Antibody substitutions against an SH3b domain-containing protein

The most distinctive residue of this site was an aspartate, the first of an adjacent acidic pair in a loop of the target, an SH3b domain-containing protein from Alphaproteobacteria. All structures and outcomes here came from computational prediction, with no assay behind them.

Target: MRRLFATLLAVITLAPQTGHATADGPDAWRVTGVASDDVLNVRVGPGTAYFVIDALPHDARGVQMDICVPTVTRDQYFALGPADQAALNAYTPWCLVEWQGVQRGWVNRRFLTEDMD

Starting antibody Fv: VH: EVQLQESGPSLVKPSQTLSLTCSVTGDSIENARWSWIRKFPGNKLEYMGYIFYDENIYYHPSLKSRISITRDTSKNQYYLQLNSVTTEDTATYYCARGFLSYWGQGTSVTVSS VL: DIVLTQSPATLSVTPGDSVSLSCRASQSVYSSLHWYQQKSHESPRLLIKYASDRHSGIPSRFSGSGSGTDFTLSINSVETEDFGMYFCQQNSRSPRTFGGGTKLEIK

Structure prediction before any mutation:
């Protein structure tokens, strides 16, 4: 059973970044919570105020998440008081995604879940 | 399978609030986009807005000050409220699901004194 | 607002003819352009989404093409059940807008 997606792994290991460079979440994501007669809107920015440029099918798989916002570093998070931590956790994140090897744009994180084989 | 049915008054006086209900059978409203569209005399269509989740709502900018779209998942219904109506709000009102692939039959509303 | 201009306003044809209906956007809507049919005394139904993606259950004689500002709905060999109104609609920018429609009628 191969979990080797060597082309993707090679790119990941090449990018030296500060903070949390390791991927300890799922390797890929899939669209969820979108009816089969609808689509997941892809927008130019993180929010519904940003206009739509593309769509993902309701059953899209193999979605890659590049970054989600809002985000803070671990140090920033632990410097927040409990109420601010709760407020931060209550925001719905928006994520910049790639699909089929192409950067698509921003989607509401609520509609992404782990892509289990 | 999925069926939508609009209900509400067919006649509303100017300055009153138009309130319509869309009753949905055949599927739950929790996981879909629910829209209101209206068709004016002369075959002009206007996309009024939708609700997907409580925090994912769209309203036509010209209606934003007087429109409200809400839902009640326990009744499997969603609602249109349009305040301060005028004769220009006379139209057939449709509820619709998803990418407008399921439509109700439409309900005719006349705004007249 | 993005204005969608549909032409012709009326198209008179004999069953069996092939036709093309035009929708032109006042600015780019990318591929976020959709086509609906509404027959007399019926609710609209979705034909084509995202310019060219035929909706489930729509006959293959319907097809869509275009991107940006110029879009076409084609009906290959019109059938008697195809007569009615056809609308285009964009979801790229607020407000979401419909075209004025093309009436397809029997000659």
């Amino acid at each position: 059973m191969r979990r080797l997606f060597a082309t993707l792994l090679a790119v990941i290991t090449l990018a030296p970044q500060t903070g949390h460079a390791t991927a300890d979440g799922p390797d890929a994501w899939r669209v969820t919570g979108v009816a089969s007669d609808d689509v997941l809107n892809v927008r130019v920015g993180p929010g519904t105020a940003y206009f739509v440029i593309d769509a993902l099918p309701h059953d899209a798989r193999g979605v890659q998440m590049d970054i989600c916002v809002p985000t803070v570093t671990r140090d920033q998070y632990f410097a927040l008081g409990p109420a601010d931590q709760a407020a931060l956790n209550a925001y719905t994140p928006w994520c910049l995604v790639e699909w089929q090897g192409v950067q698509r744009g921003w989607v509401n994180r609520r509609f992404l879940t782990e892509d289990m084989d | 399978e999925v069926q939508l049915q609009e209900s509400g008054p067919s006649l509303v006086k100017p300055s009153q609030t138009l309130s319509l209900t869309c009753s949905v059978t055949g599927d739950s409203i929790e996981n879909a986009r629910w829209s209101w569209i209206r068709k004016f005399p002369g075959n002009k269509l206007e996309y009024m807005g939708y609700i997907f989740y409580d925090e994912n709502i769209y309203y036509h900018p010209s209606l934003k000050s007087r429109i409200s779209i809400t839902r009640d998942t326990s009744k499997n219904q969603y609602y249109l409220q349009l305040n301060s109506v005028t004769t220009e709000d006379t139209a057939t009102y449709y509820c619709a699901r998803g990418f407008l692939s399921y439509w109700g039959q439409g309900t005719s509303v006349t705004v007249s004194s | 607002d993005i204005v969608l201009t549909q032409s012709p306003a009326t198209l008179s044809v004999t069953p069996g003819d092939s036709v093309s209906l035009s929708c032109r956007a006042s600015q780019s809507v990318y591929s976020s352009l959709h086509w609906y049919q509404q027959k007399s005394h019926e609710s609209p139904r979705l034909l084509i989404k995202y310019a060219s993606d035929r909706h489930s259950g729509i006959p293959s004689r319907f097809s869509g093409s275009g991107s940006g500002t110029d879009f076409t709905l084609s009906i290959n060999s019109v059938e008697t059940e195809d007569f009615g109104m056809y609308f285009c609609q964009q979801n790229s920018r607020s407000p979401r807008t419909f075209g004025g429609g093309t009436k397809l009628e029997i000659k």

Numbering ran sequentially along each chain. Each candidate was built on the current lead and compared with it, beginning with a starting design that the model could not place reliably on the target.

1. With light-chain asparagine 91 to phenylalanine, in CDR-L3, predicted affinity probably sank below the current lead's. A small polar amide became an aromatic ring, but neither design had a reliable pose, so contacts could not explain the drop. Asn91 stayed.

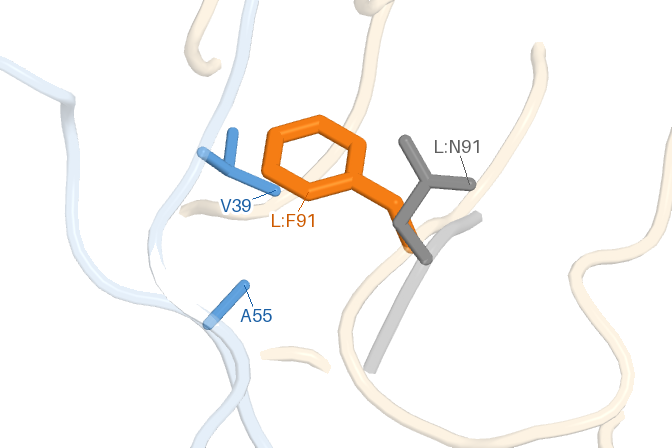
Light-chain asparagine 91 to phenylalanine near target Val39 and Ala55, with the old binder laid onto the new pose (in close-ups, old side chains are gray, new ones orange and target residues blue). The close-ups each come from a single predicted structure, whose polar contacts are dashed; a bond that most other predictions lack is treated as absent in the text.

2. The sequence containing heavy-chain glutamate 55 to tyrosine and asparagine 56 to aspartate, both in CDR-H2, was predicted to bind more tightly. A credible pose emerged, with Tyr55 against target Arg110 and Phe111, and Asp56 grazing target Thr48. An aromatic ring suits both an arginine's flat face and another ring, though this candidate could not divide the credit. The pair entered the current lead.

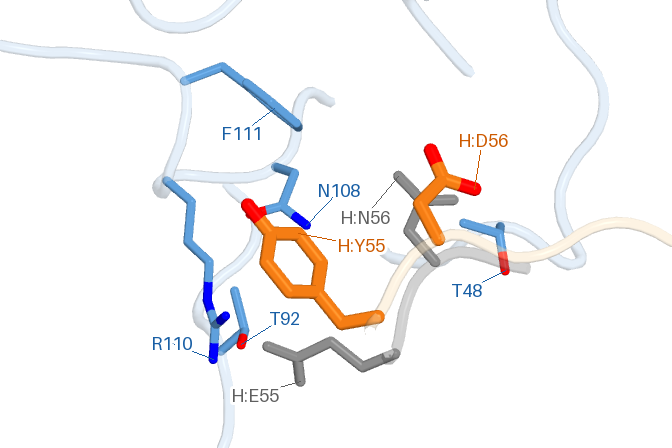
Heavy-chain glutamate 55 to tyrosine and asparagine 56 to aspartate, with target Thr48, Arg110 and Phe111.

3. Heavy-chain tyrosine 53 to lysine, in CDR-H2, was evaluated, and the computed call was unfavorable. Tyr53 had hydrogen-bonded to the target's Gly33 backbone and rested against its Phe111. A flexible, charged lysine presumably could not do both jobs. The pose became uncertain, and tyrosine was kept.

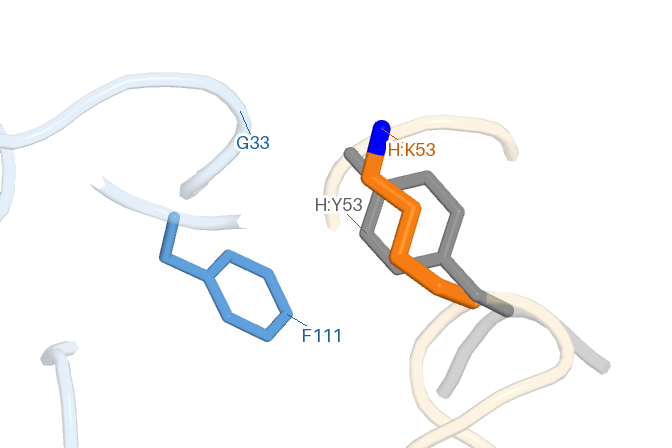
Heavy-chain tyrosine 53 to lysine, with target Gly33 and Phe111.

4. After heavy-chain aspartate 56 to asparagine, the modelled interface was plausibly much less stable. This reversal left Tyr55 in place yet lost the defined pose, so Asp56 mattered in its own right and was retained. Its faint contact with target Thr48 did not explain so large an effect.

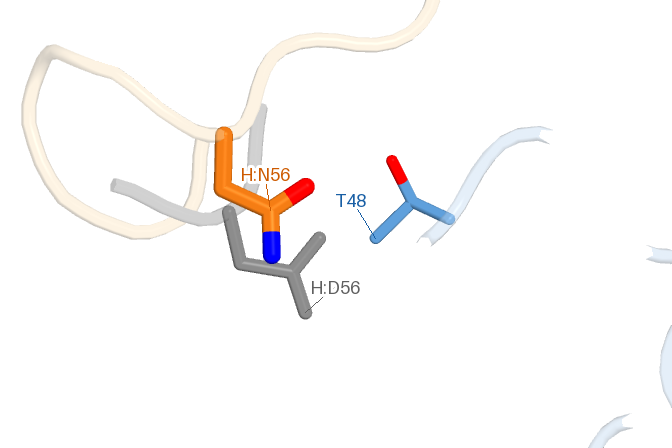
Heavy-chain aspartate 56 to asparagine, with target Thr48.

5. For heavy-chain serine 101 to lysine, in CDR-H3, the predicted call was far worse. Ser101 had hydrogen-bonded to target Asp37. Although lysine offered a complementary charge, it may have been too long for a spot that fitted a short hydroxyl. The model lost its placement, and serine remained.

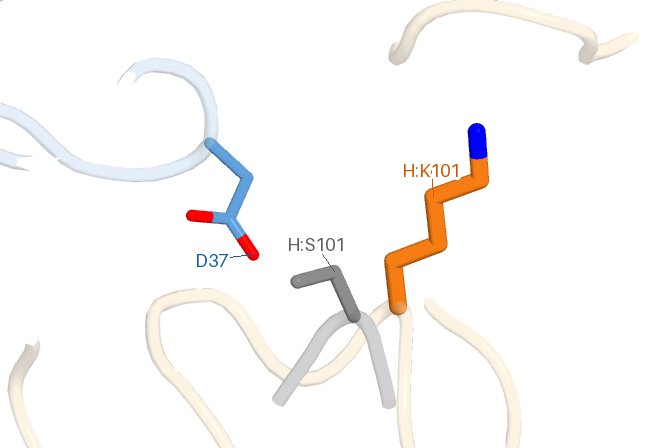
Heavy-chain serine 101 to lysine, with target Asp37.

6. With light-chain tyrosine 30 to histidine, in CDR-L1, predicted affinity probably fell far below the current lead's. Tyr30 had lain against target Phe51 and Ile53, a hydrophobic surface that a smaller, more polar ring likely covered poorly. No dependable pose resulted, and the substitution was dropped.

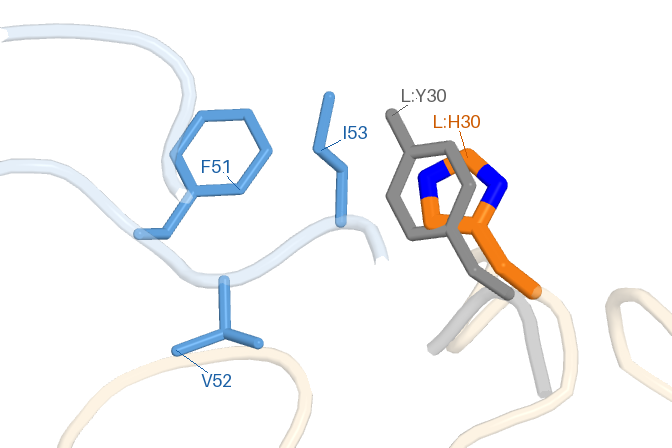
Light-chain tyrosine 30 to histidine, laid onto the earlier design's pose, with target Phe51, Val52 and Ile53.

7. The sequence containing heavy-chain arginine 97 to lysine and glycine 98 to lysine, in CDR-H3, was predicted to bind far more loosely. Arg97 had leaned on target Asp37 and formed a salt bridge with it, while Gly98 skimmed target Asp37 and Asp38. Lost arginine geometry or crowding at the glycine could each have unsettled the pose. Neither substitution was kept.

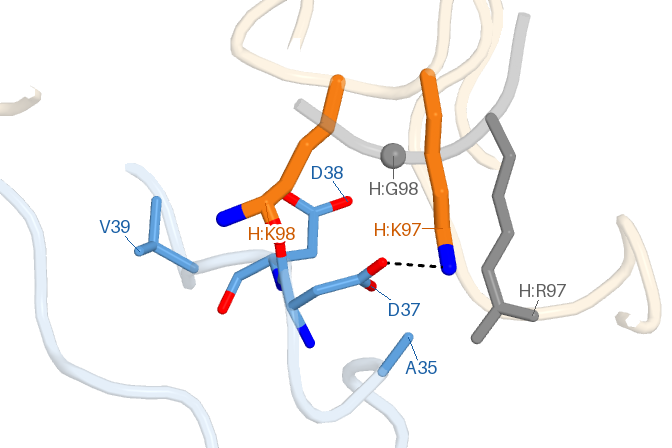
Heavy-chain arginine 97 and glycine 98 each changed to lysine, with target Asp37, Asp38 and Val39.

8. Heavy-chain phenylalanine 99 to leucine, in CDR-H3, drew a favorable computed call. The backbone hydrogen bond to target Asp37 survived, while side-chain contact shifted from target Val39 to Asp38. Heavy-chain Tyr102 also came to rest against Asp37. The smaller side chain may have let CDR-H3 settle better against the acidic loop. Leu99 joined the current lead.

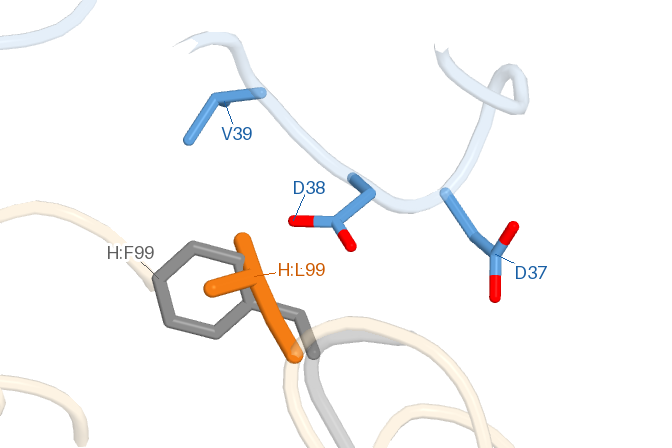
Heavy-chain phenylalanine 99 to leucine, with target Asp37, Asp38 and Val39.

9. After heavy-chain tyrosine 53 to arginine and light-chain serine 92 to tyrosine, the modelled interface was plausibly much less stable. Tyr53 had engaged target Gly33 and Phe111, and Ser92, in CDR-L3, had bonded to the target's Val52 backbone through both its own backbone and its hydroxyl. Losing the ring or enlarging the serine could have cost the pose. Both substitutions were discarded.

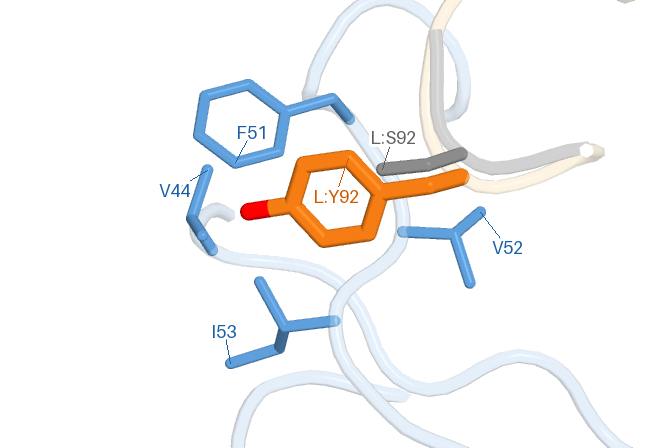
Light-chain serine 92 to tyrosine, laid onto the earlier design's pose, with target Phe51, Val52 and Ile53.

10. For heavy-chain tyrosine 53 to asparagine, the predicted call was worse. The complex kept a pose, but Asn53 only brushed target Arg110 and Phe111 and lacked the hydrogen bond to target Gly33. Together with the lysine result, this suggested that polarity could not replace the ring's reach and surface. Tyr53 stayed.

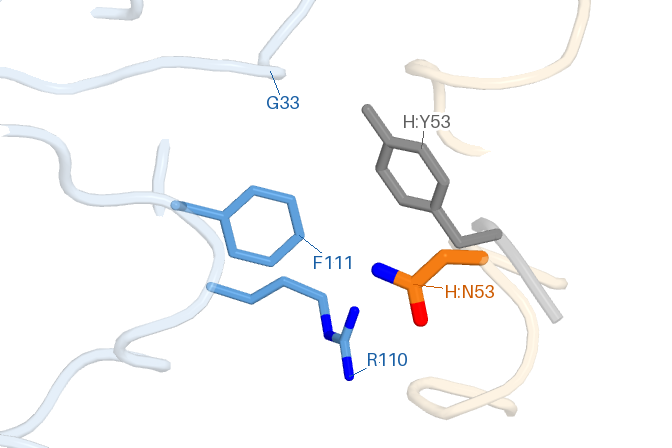
Heavy-chain tyrosine 53 to asparagine, with target Gly33, Arg110 and Phe111.

11. With heavy-chain tyrosine 55 to glutamate, predicted affinity probably sank far below the current lead's. Tyr55 had been lying against target Arg110. Glutamate might have paired with that charge, yet the pose became unreliable, suggesting that ring packing mattered more here. Tyr55 was retained, and both halves of the second candidate had now been shown to count.

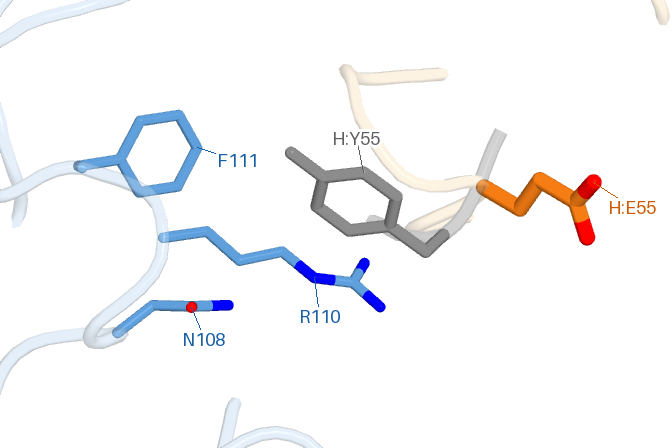
Heavy-chain tyrosine 55 to glutamate, laid onto the earlier design's pose, with target Asn108, Arg110 and Phe111.

12. The sequence containing light-chain serine 32 to tyrosine and serine 92 to threonine was predicted to bind much more loosely. Ser32, in CDR-L1, had just reached target Val52, whose backbone Ser92 hydrogen-bonded. Both substitutions added bulk there, and either may have pushed the chains apart. The placement became uncertain, and both serines remained.

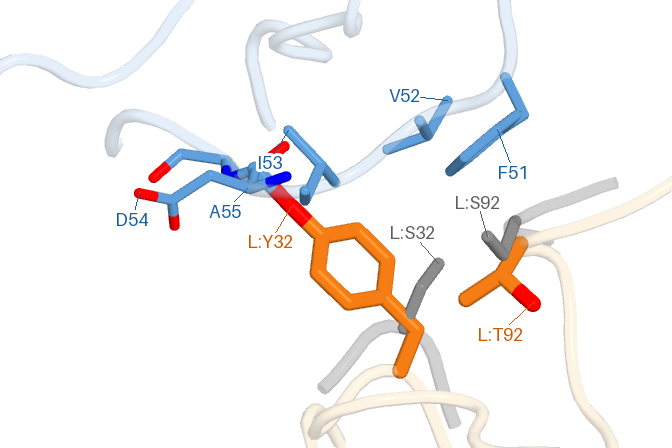
Light-chain serine 32 to tyrosine and serine 92 to threonine, with target Phe51, Val52, Ile53 and Asp54.

13. Light-chain tyrosine 50 to proline, in CDR-L2, and arginine 93 to lysine, in CDR-L3, drew a strongly favorable computed call. Tyr50 had contacted target Val39 and Ala55, whereas Pro50 met only Ala55. Lys93 lay against target Phe51, as arginine had. Elsewhere, light-chain Lys49 gained a hydrogen bond to the target's Ser36 backbone, heavy-chain Leu99 reached target Val39, and heavy-chain Asp56 settled onto target Thr48. Heavy-chain Arg97 lost its packing against target Asp37 but kept the salt bridge. Removing the large ring may have allowed a closer fit, though neither substitution was isolated. Both entered the current lead.

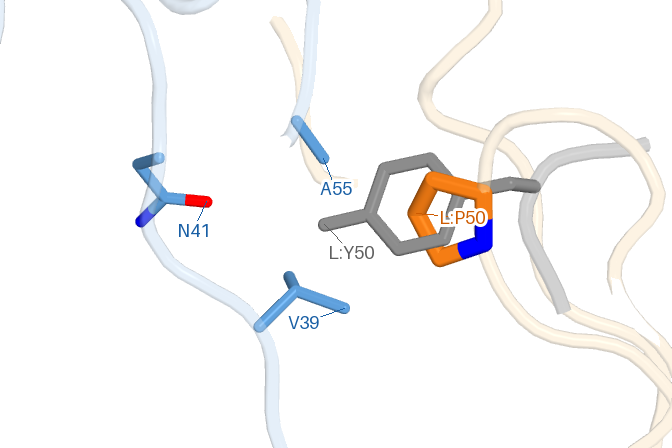
Light-chain tyrosine 50 to proline, with target Val39, Asn41 and Ala55.

14. After heavy-chain leucine 99 to phenylalanine and light-chain lysine 93 to arginine, the modelled interface was plausibly much less stable. Phe99 still met target Asp38, but lacked leucine's contact with target Val39 and its backbone hydrogen bond to target Asp37. Arg93 kept the contact with target Phe51. This pointed toward position 99, in line with the eighth candidate, without clearing arginine. Neither reversal was kept.

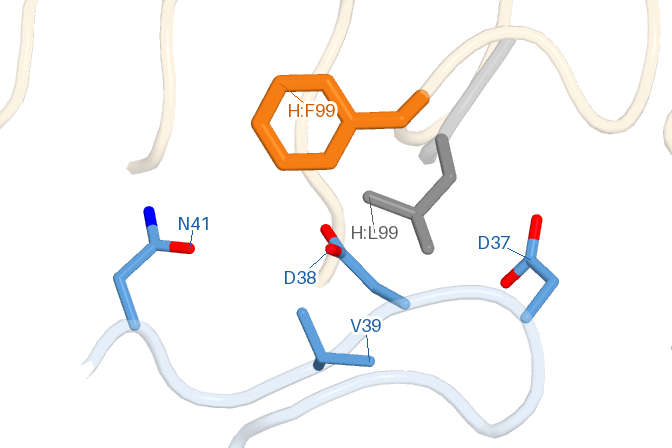
Heavy-chain leucine 99 to phenylalanine, with target Asp37, Asp38 and Val39.

15. For heavy-chain arginine 33 to tyrosine, in CDR-H1, with light-chain serine 92 to aspartate, the predicted call was far worse. Arg33 had pressed against target Asp38 in a salt bridge, which tyrosine could not form. Asp92 brought a negative charge where serine had bonded to the target's Val52 backbone. Either could explain the unresolved pose, and both were dropped.

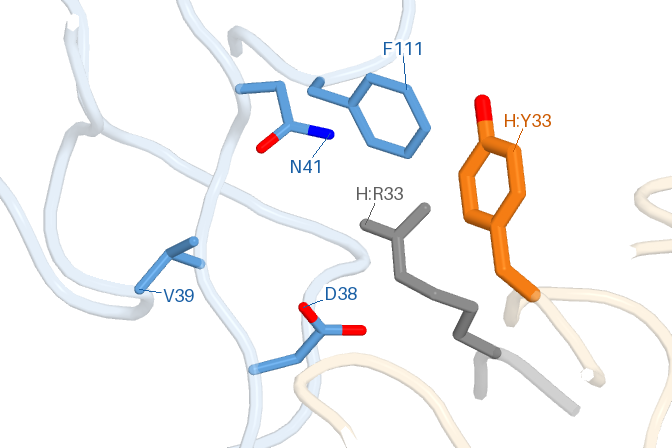
Heavy-chain arginine 33 to tyrosine, laid onto the earlier design's pose, with target Asp38, Val39 and Asn41.

16. With heavy-chain tyrosine 53 to asparagine and light-chain lysine 93 to arginine, predicted affinity probably slipped below the current lead's. Asn53 again missed target Gly33 and only grazed target Phe111, and heavy-chain Asp56 lost its packing on target Thr48. Arg93 still met target Phe51. The drop resembled that from Asn53 alone, so arginine's share remained unclear. The current lead stood.

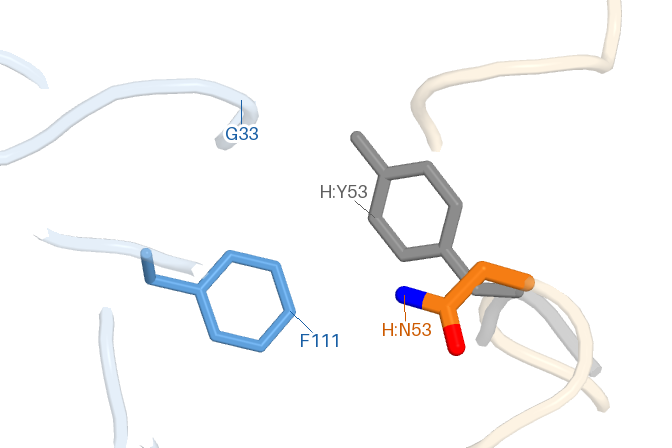
Heavy-chain tyrosine 53 to asparagine, with target Gly33 and Phe111.

17. The sequence containing heavy-chain tyrosine 55 to asparagine and light-chain serine 32 to phenylalanine was predicted to bind far more loosely. One substitution removed the ring from target Arg110 and Phe111. The other added a ring where serine had lightly touched target Val52, Ile53 and Asp54, perhaps crowding them. The pose became unreliable, and neither was adopted.

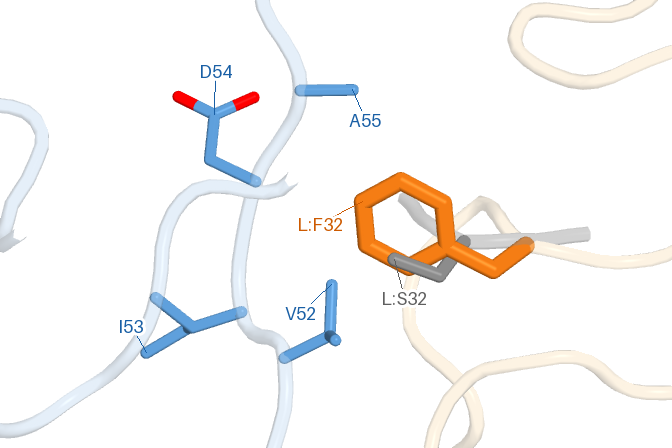
Light-chain serine 32 to phenylalanine, with target Val52, Ile53 and Asp54.

18. Heavy-chain arginine 33 to glycine and light-chain arginine 96 to lysine, the latter in CDR-L3, drew a strongly unfavorable computed call. Glycine removed the salt bridge to target Asp38, while lysine kept a positive charge where Arg96 had sat close to target Arg43. The lost bridge seemed the likelier reason that no clear pose formed, though it was not tested alone. Both arginines stayed.

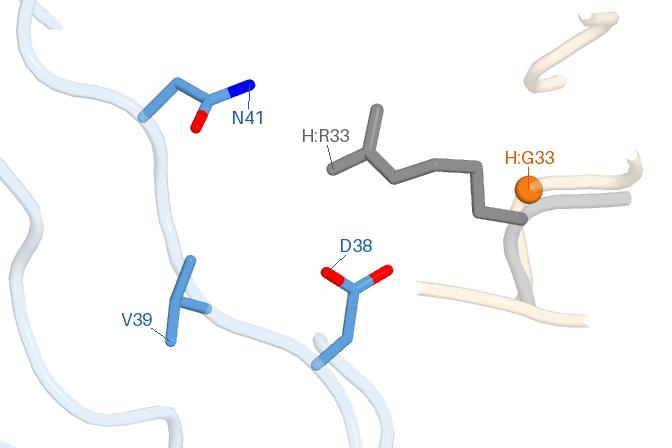
Heavy-chain arginine 33 to glycine, with target Asp38, Val39 and Asn41.

The best design overall was the thirteenth candidate, which carried heavy-chain Tyr55, Asp56 and Leu99 with light-chain Pro50 and Lys93. It had a confidently modelled interface and was predicted to bind far better than the start.

Final sequence: VH: EVQLQESGPSLVKPSQTLSLTCSVTGDSIENARWSWIRKFPGNKLEYMGYIFYDYDIYYHPSLKSRISITRDTSKNQYYLQLNSVTTEDTATYYCARGLLSYWGQGTSVTVSS VL: DIVLTQSPATLSVTPGDSVSLSCRASQSVYSSLHWYQQKSHESPRLLIKPASDRHSGIPSRFSGSGSGTDFTLSINSVETEDFGMYFCQQNSKSPRTFGGGTKLEIK

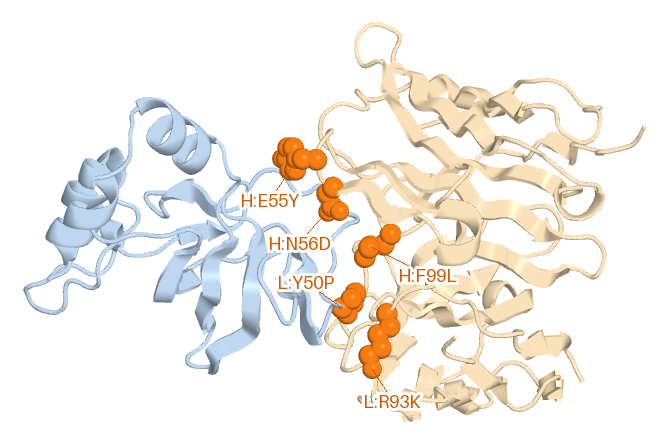
The whole final complex, with the target pale blue, the binder pale orange and side chains that differ from the start as orange spheres.

At the target's acidic loop, the predictions favored arginines at heavy-chain 33 and 97, bridging to Asp38 and Asp37 respectively. They also favored a short hydroxyl at heavy-chain 101 and leucine over phenylalanine at heavy-chain 99. Around target Arg110 and Phe111, they preferred tyrosines at heavy-chain 53 and 55, backed by heavy-chain Phe52, with aspartate at heavy-chain 56.

Along the target's Phe51 to Ala55 stretch, the favored design placed light-chain Tyr30 on the hydrophobic side chains and small serines at light-chain 32 and 92 beside Val52. Light-chain Asn91 hydrogen-bonded to target Asn41, and light-chain Pro50 and Lys93 were supported as a pair.

The predictions argued against adding lysines to CDR-H3 for charge alone, and against trading the contacting tyrosines at heavy-chain 53 and 55 or light-chain 30 for the polar or charged residues tried. Enlarging the two light-chain serines and replacing either bridging arginine also fared poorly, although those substitutions were only tested in pairs.